Designing a nanobody against an Immunity protein 63 domain-containing protein

The target is an Immunity protein 63 domain-containing protein, or possibly one domain of it. The site combines helices and loops, with acidic, basic and nonpolar side chains close together.

Target sequence: MNVQEETFRGFANPVDPSPAELRSWAYQPDSVPLTSMPQDWDLLVAGDHLVATLFELAMDPACPARRFALHCLYIYAADGIRTNFRAHPKRRFRKLVEQAERVGDELMRNWAHNSRVLLARPDLFVYRDWCEGGLVRENRRL

Starting nanobody: EVQLVESGGGLVQAGGSLRLSCVASGIEVEFHVMAWYRQPPGNERDWVATIKLDITWYADSVKGRFTVSRDNAKNTLYLQMNSLEPEDTATYYCWDYNTRIWGQGTLVTVSS

The predicted pose of the binder on its target:
């Protein structure tokens, strides 16, 4: 029994994927196209239970779904800021930022830099601009 | 410390409606990823609906008939169930993704 018509291939329940299922998909995303995932799947996946896996994927330049994982890390940061870190611990987010600064490539160091700006000035946060590229109000023309 | 208590189940005729409640303590439902699951008699638990902040997801079998919502002031998660069918007969459970805690369940029986 390899495939169920009511489930996405490789996911027992796509709205509650395991770290192993997400990782397996991320290295072969053509097996289940992103367009076939539940609507707003990025918002669902970007949570504390998967953030370690998302970070691992975003740190790997060879990961085919790297851009998706990075997008989820921006969402993770956004959920932290807009809930005053009641959605997930501030310390965990800071540790990921520090790791990206220390050992990340340019893409991950940029995420870390943008996250530092957001932490220092949460009043500049605009959800759509942030989740689409890490932009805050000061990064825009007045 | 974390406790989820479901209520609102009962016997209803096909085509009817019920609203289930899940009152939480020890967490803030506003900021947690919360879900409803159901267990039909003699079967495994099936996912029904999930809510994260303002975003909701539904199983195909309930889409358009069920609505998950919450009242943050009452720290309560709801499941509004309309156009009920006998296949909706199950014990309904509230689930918190963040703490991995289940409620004790509330039985819904839909008669034809």
């Amino acid at each position: 029994m390899n495939v169920q018509e009511e489930t996405f291939r490789g996911f027992a329940n796509p709205v509650d994927p395991s770290p192993a299922e997400l990782r397996s998909w991320a290295y072969q995303p053509d097996s289940v196209p992103l367009t076939s995932m539940p609507q707003d799947w990025d918002l669902l996946v970007a949570g504390d239970h998967l953030v370690a896996t998302l970070f691992e994927l975003a740190m790997d330049p060879a990961c085919p779904a790297r851009r998706f994982a990075l997008h989820c890390l921006y969402i993770y940061a956004a959920d932290g800021i807009r809930t005053n870190f009641r959605a997930h611990p501030k310390r965990r987010f800071r540790k990921l930022v520090e790791q990206a600064e220390r050992v990340g490539d340019e893409l991950m160091r940029n995420w870390a830099h943008n996250s530092r700006v957001l932490l220092a000035r949460p009043d500049l946060f605009v959800y759509r601009d942030w989740c689409e590229g890490g932009l805050v109000r000061e990064n825009r023309r007045l | 410390e974390v406790q989820l208590v479901e209520s609102g189940g009962g016997l209803v005729q096909a085509g009817g409606s019920l609203r289930l409640s899940c009152v939480a303590s020890g967490i803030e439902v506003e900021f947690h990823v919360m879900a409803w699951y159901r267990q039909p008699p003699g079967n495994e638990r099936d996912w029904v609906a999930t809510i994260k902040l303002d975003i909701t997801w539904y199983a195909d079998s309930v889409k358009g008939r069920f609505t998950v919502s919450r009242d943050n002031a009452k720290n309560t998660l709801y499941l509004q169930m309309n156009s009920l069918e006998p296949e909706d007969t199950a014990t309904y459970y509230c689930w918190d993704y963040n703490t991995r805690i289940w409620g004790q369940g509330t039985l819904v029986t839909v008669s034809s």

The site's helices include target L43, L44, D79, R82 and T83, and its loops include V15, D16, Q39, D40, A46 through H49, R86 and A87. Numbering runs sequentially along each chain, without an antibody scheme. All structures and effects here are computed predictions, and real binding may differ.

Each variant changes the nanobody and is compared with the parent sequence, the best design so far. CDR1, CDR2 and CDR3 are the nanobody's binding loops.

1. What happens with E28→W and K52→H together? In CDR1, E28 forms a salt bridge with target R86. In CDR2, K52 forms one with target D79 and hydrogen-bonds to the target backbone at L43 and A46. The pair is predicted to weaken binding greatly. No reliable bound arrangement emerges, plausibly because both charge pairs are removed, though neither change can be singled out.

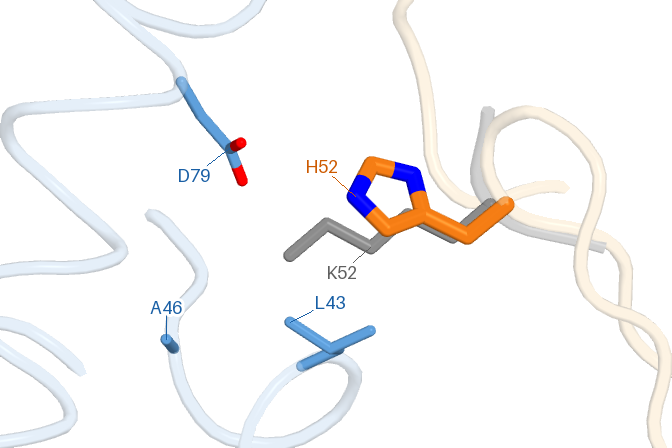
K52→H is shown near target L43, A46 and D79, with the old side chain gray, the new one orange and target residues blue. Throughout, dashed lines are the polar contacts of just the one model drawn; the text counts only contacts that most of the models share.

2. How does K52→M fare alone? It replaces the lysine that links target D79, L43 and A46. Predicted binding is much weaker, and the nanobody's placement becomes uncertain. Methionine has similar length but no charged amine, which suggests that lysine's tip matters more than its reach.

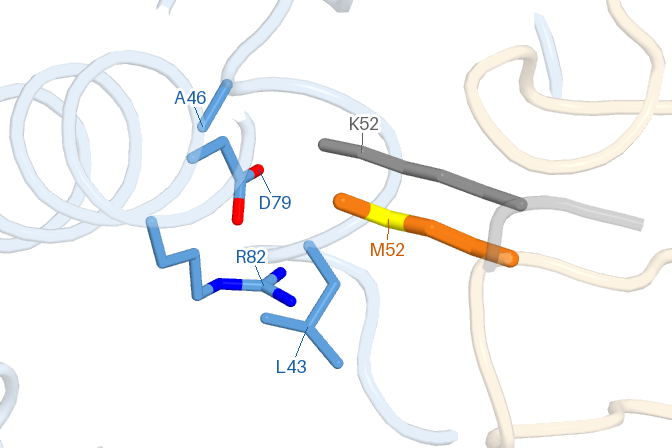
K52→M appears beside target L43, A46, D79 and R82.

3. What about K52→S with W57→Y? K52 pairs with target D79, while W57 in CDR2 lies against target D40, L43 and L44 and bonds to the Q39 backbone. This variant is predicted to weaken binding. S52 only grazes target L44, while Y57 keeps the backbone bond and rests on target V15, P38 and L44. Contacts gained elsewhere, including a bond from framework Y37 to target D16, apparently cannot offset the losses.

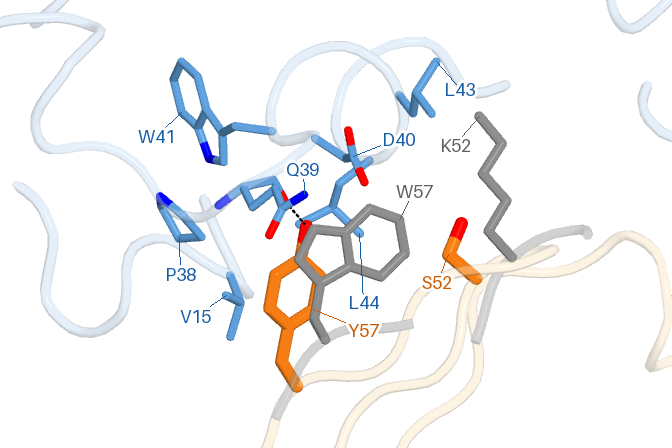
W57→Y and K52→S are drawn with target V15, P38, Q39, D40, W41, L43 and L44.

4. What do F31→T and L53→E do? F31 in CDR1 covers target T83 and R86, and L53 in CDR2 meets target R82 and T83. A large loss of binding is predicted, with no dependable picture of the complex. Reduced nonpolar packing may contribute, as may a new negative charge near target D79.

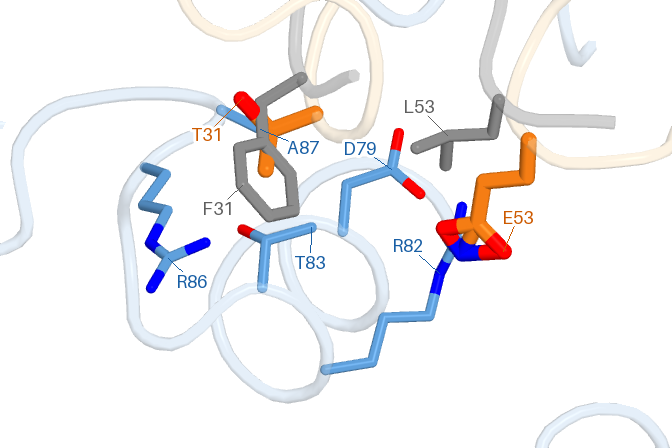
L53→E and F31→T appear with target D79, R82, T83, R86 and A87.

5. How do I55→V and R100→H affect binding? I55 in CDR2 sits against target L43, and R100 in CDR3 just brushes target D16. Predicted binding is essentially unchanged, so the parent sequence stays. V55 still reaches target L43, while H100 has no lasting contact. The shorter branched side chain seems sufficient, and arginine has little contact to lose in this setting.

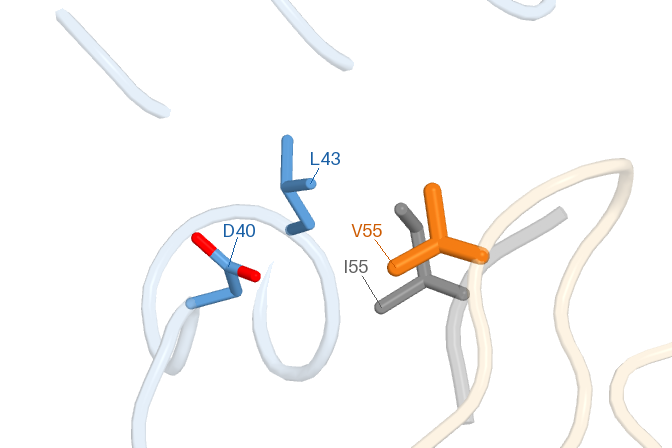
I55→V is shown beside target D40 and L43.

6. What follows from F31→S with Y97→D? F31 contacts target T83 and R86, while Y97 in CDR3 bonds to the target V15 backbone and leans on D16. Binding is expected to stay about level, and neither change is kept. S31 touches target A87, and D97 brings a like charge close to target D16. The contacts do not explain why this is tolerated.

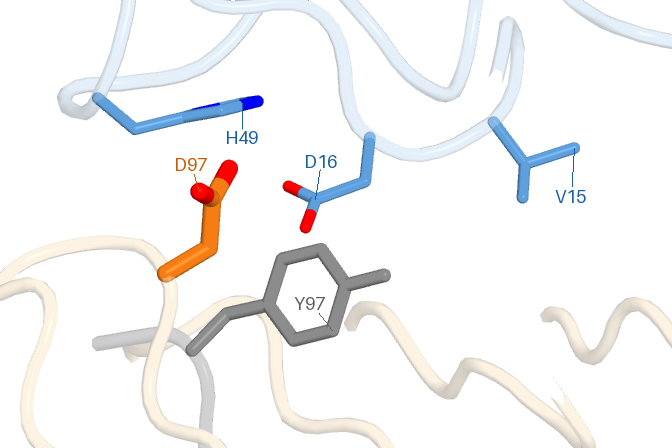
Y97→D is drawn with target V15, D16 and H49.

7. What if E28→R accompanies L53→V? E28 pairs with target R86, and L53 lies against target R82 and T83. Together they are predicted to weaken binding, leaving the bound position unclear. Arginine could repel target R86 and valine could fall short of the helix, but their effects are not separated.

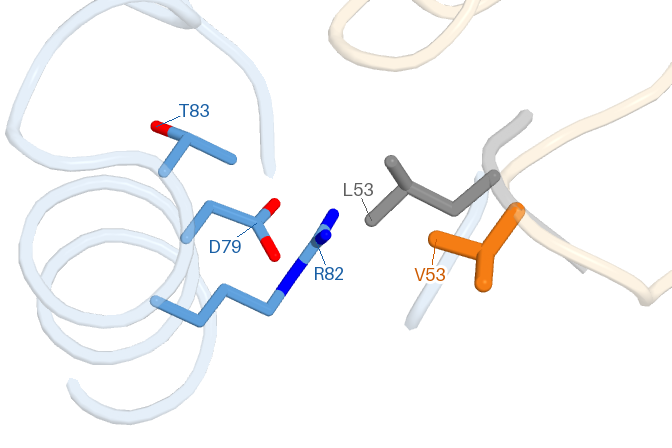
L53→V appears near target D79, R82 and T83.

8. How does K52→I compare? The lysine bonds to target D79 and the backbone of L43 and A46. The change is predicted to weaken binding sharply. No trustworthy complex results, probably because nonpolar isoleucine can supply neither the salt bridge nor the hydrogen bonds.

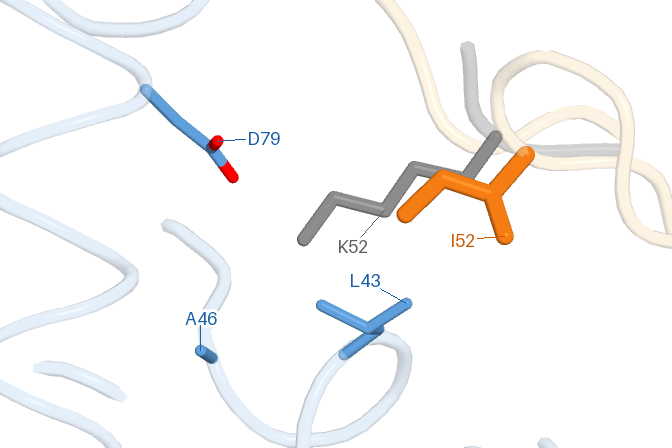
K52→I is shown with target L43, A46 and D79.

9. What does Y97→Q do? The tyrosine bonds to the target V15 backbone and rests against D16. This change is predicted to strengthen binding greatly and enters the parent sequence. Q97 both touches and hydrogen-bonds to target D16. A flexible, neutral amide likely suits this acidic spot better than a bulky ring.

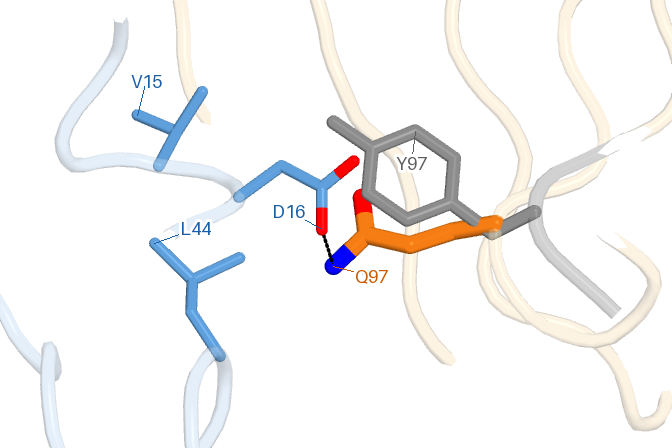
Y97→Q appears beside target V15, D16 and L44.

10. What is the effect of F31→P? The phenylalanine lies over target T83 and R86. Predicted binding weakens, so the change is set aside. P31 keeps both contacts and adds target A87, while nanobody E30 gains a salt bridge to target R86. These gains leave the decline unexplained.

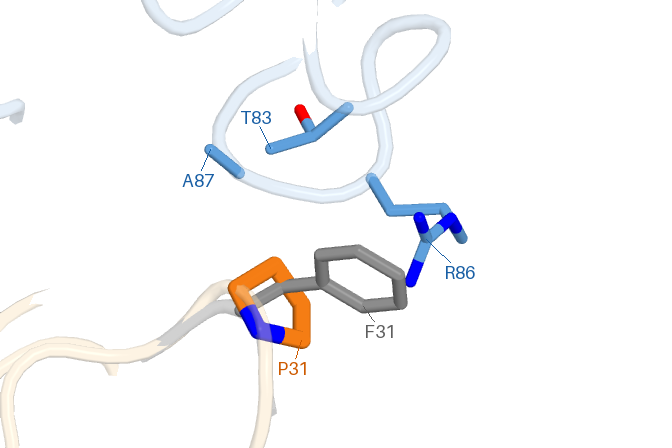
F31→P is drawn against target T83, R86 and A87.

11. And F31→P together with T99→R? F31 touches target T83 and R86, whereas T99 in CDR3 has no regular partner. The combination is predicted to strengthen binding, and both changes carry forward. P31 and E30 behave as in the previous variant, and nanobody H32 bonds to the target R86 backbone. Since proline alone does worse, T99→R makes the difference here. R99 has no stable target contact, so it may act through loop shape or longer-range attraction to acidic residues.

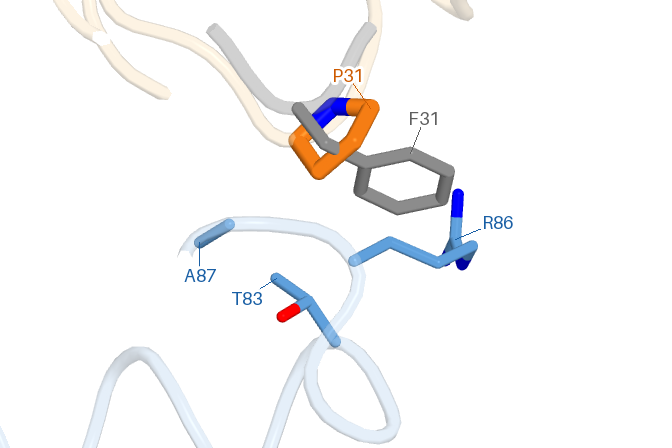
F31→P is shown facing target T83, R86 and A87.

12. How does Q97→I fare? In the current parent sequence, Q97 bonds to the target V15 backbone and touches D16. Much weaker binding is predicted. I97 lies against target D16 and H49 without that bond, and nanobody H32 loses its bond to target R86. The position seems to favor a side chain capable of hydrogen bonding.

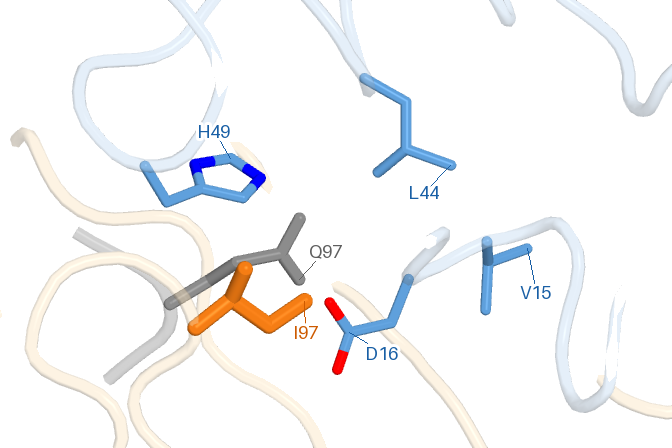
Q97→I appears with target V15, D16, L44 and H49.

13. What comes of H32→S with W95→F? H32 in CDR1 bonds to the target R86 backbone, and W95 in CDR3 bonds to target D16. This variant is predicted to strengthen binding and becomes the parent sequence. Both bonds disappear, but nanobody N98 trades a bond to target A87 for packing against target G47 and D48 and a bond to the D48 backbone. Smaller side chains may let CDR3 settle against that loop, though neither change alone can take credit.

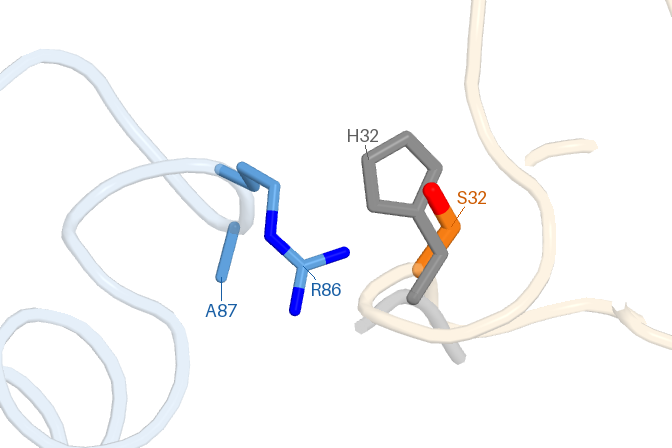
H32→S is drawn near target R86 and A87.

14. What happens with P31→M and R100→H? P31 meets target T83, R86 and A87. R100 now forms a salt bridge with target D16 and both touches and bonds to target H49. Predicted binding falls steeply. M31 keeps the same partners, but H100 engages only target D16, without the salt bridge, and nanobody N98 loses some loop contacts. Arginine's larger role may explain the contrast with variant 5, although losing proline's rigidity could also matter.

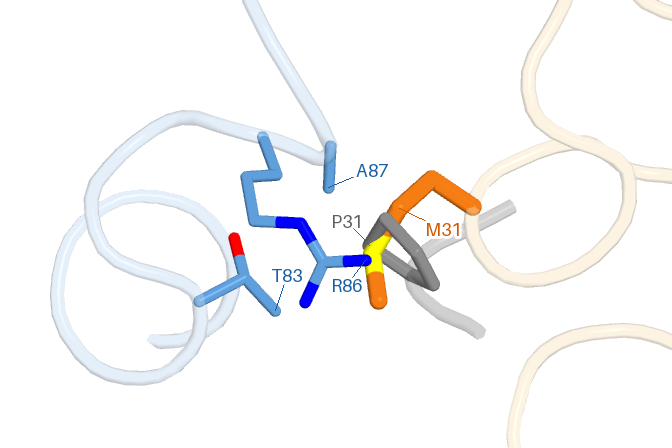
P31→M is shown beside target T83, R86 and A87.

15. What does the added hydroxyl of F95→Y do? F95 only skims target D16. The change is predicted to weaken binding severely. Y95 bonds to target D16, while nanobody N98 loses its hold on target G47 and D48. Tryptophan at 95 shows a similar pattern, suggesting that extra bulk or this bond keeps CDR3 from its better placement.

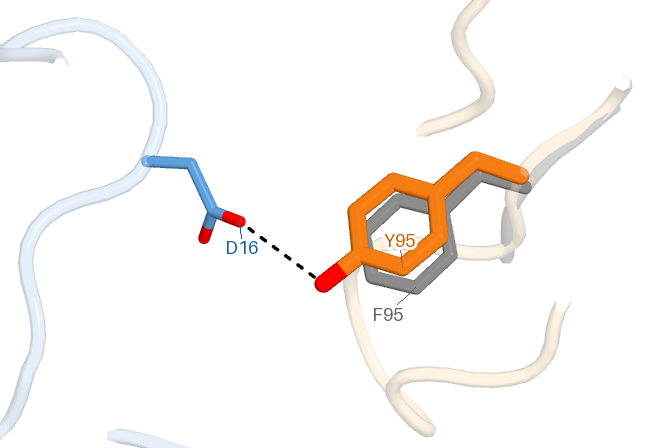
F95→Y appears next to target D16.

16. How does K52→M behave in this parent sequence? K52 pairs with target D79, touches target L43 and bonds to its backbone. The change is predicted to weaken binding. M52 retains the packing but neither polar link. The loss is smaller than in variant 2, perhaps because the other loops now give more support.

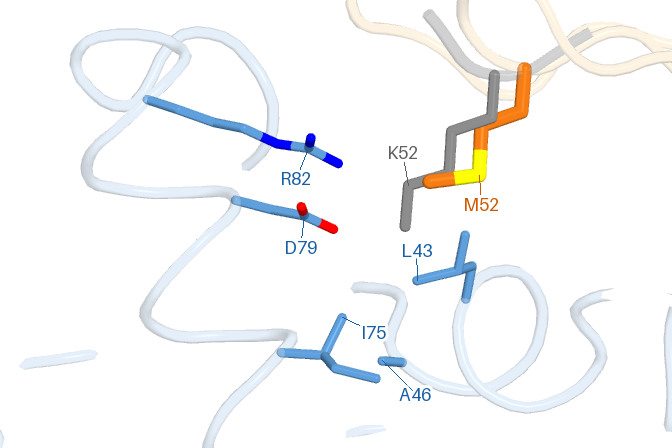
K52→M is drawn with target L43, A46, I75, D79 and R82.

The best design overall is variant 13, which carries F31→P, H32→S, W95→F, Y97→Q and T99→R and is predicted to bind far more strongly than the start.

Final nanobody: EVQLVESGGGLVQAGGSLRLSCVASGIEVEPSVMAWYRQPPGNERDWVATIKLDITWYADSVKGRFTVSRDNAKNTLYLQMNSLEPEDTATYYCFDQNRRIWGQGTLVTVSS

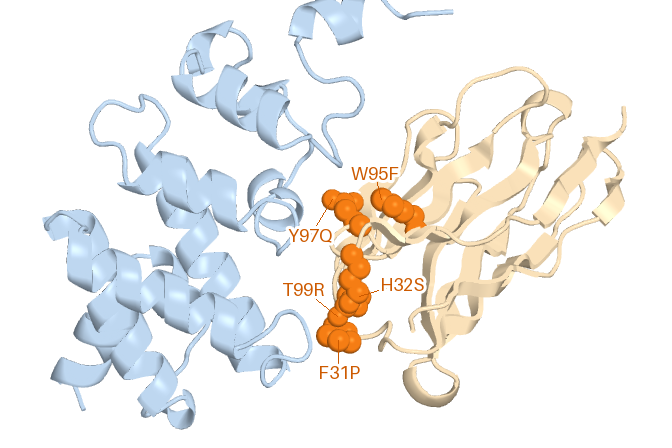
The final complex shows the target in pale blue and the nanobody in pale orange, with side chains that differ from the start as orange spheres.

What does this target want from a binder? The predictions favor lysine at nanobody position 52, reaching target D79 and the nearby backbone. Around it, nanobody L53 and W57 cover the helices, framework W47 meets target V15, and acidic E28 and E30 pair with target R86, though none of these is tested alone.

In CDR3, they favor glutamine at 97 beside target V15 and D16, and phenylalanine at 95, which seems to let N98 reach target G47 through H49. Arginine is favored at 99, apparently indirectly, and in the best design R100 spans target D16 and H49. Proline at 31 and serine at 32 are supported only alongside their partner changes.

The predictions argue against replacing K52, or placing isoleucine at 97 or tyrosine at 95. Less certainly, they disfavor a positive charge at 28, an acid at 53 and removing R100 once it is engaged. A new hydrogen bond is best judged together with the contacts it displaces.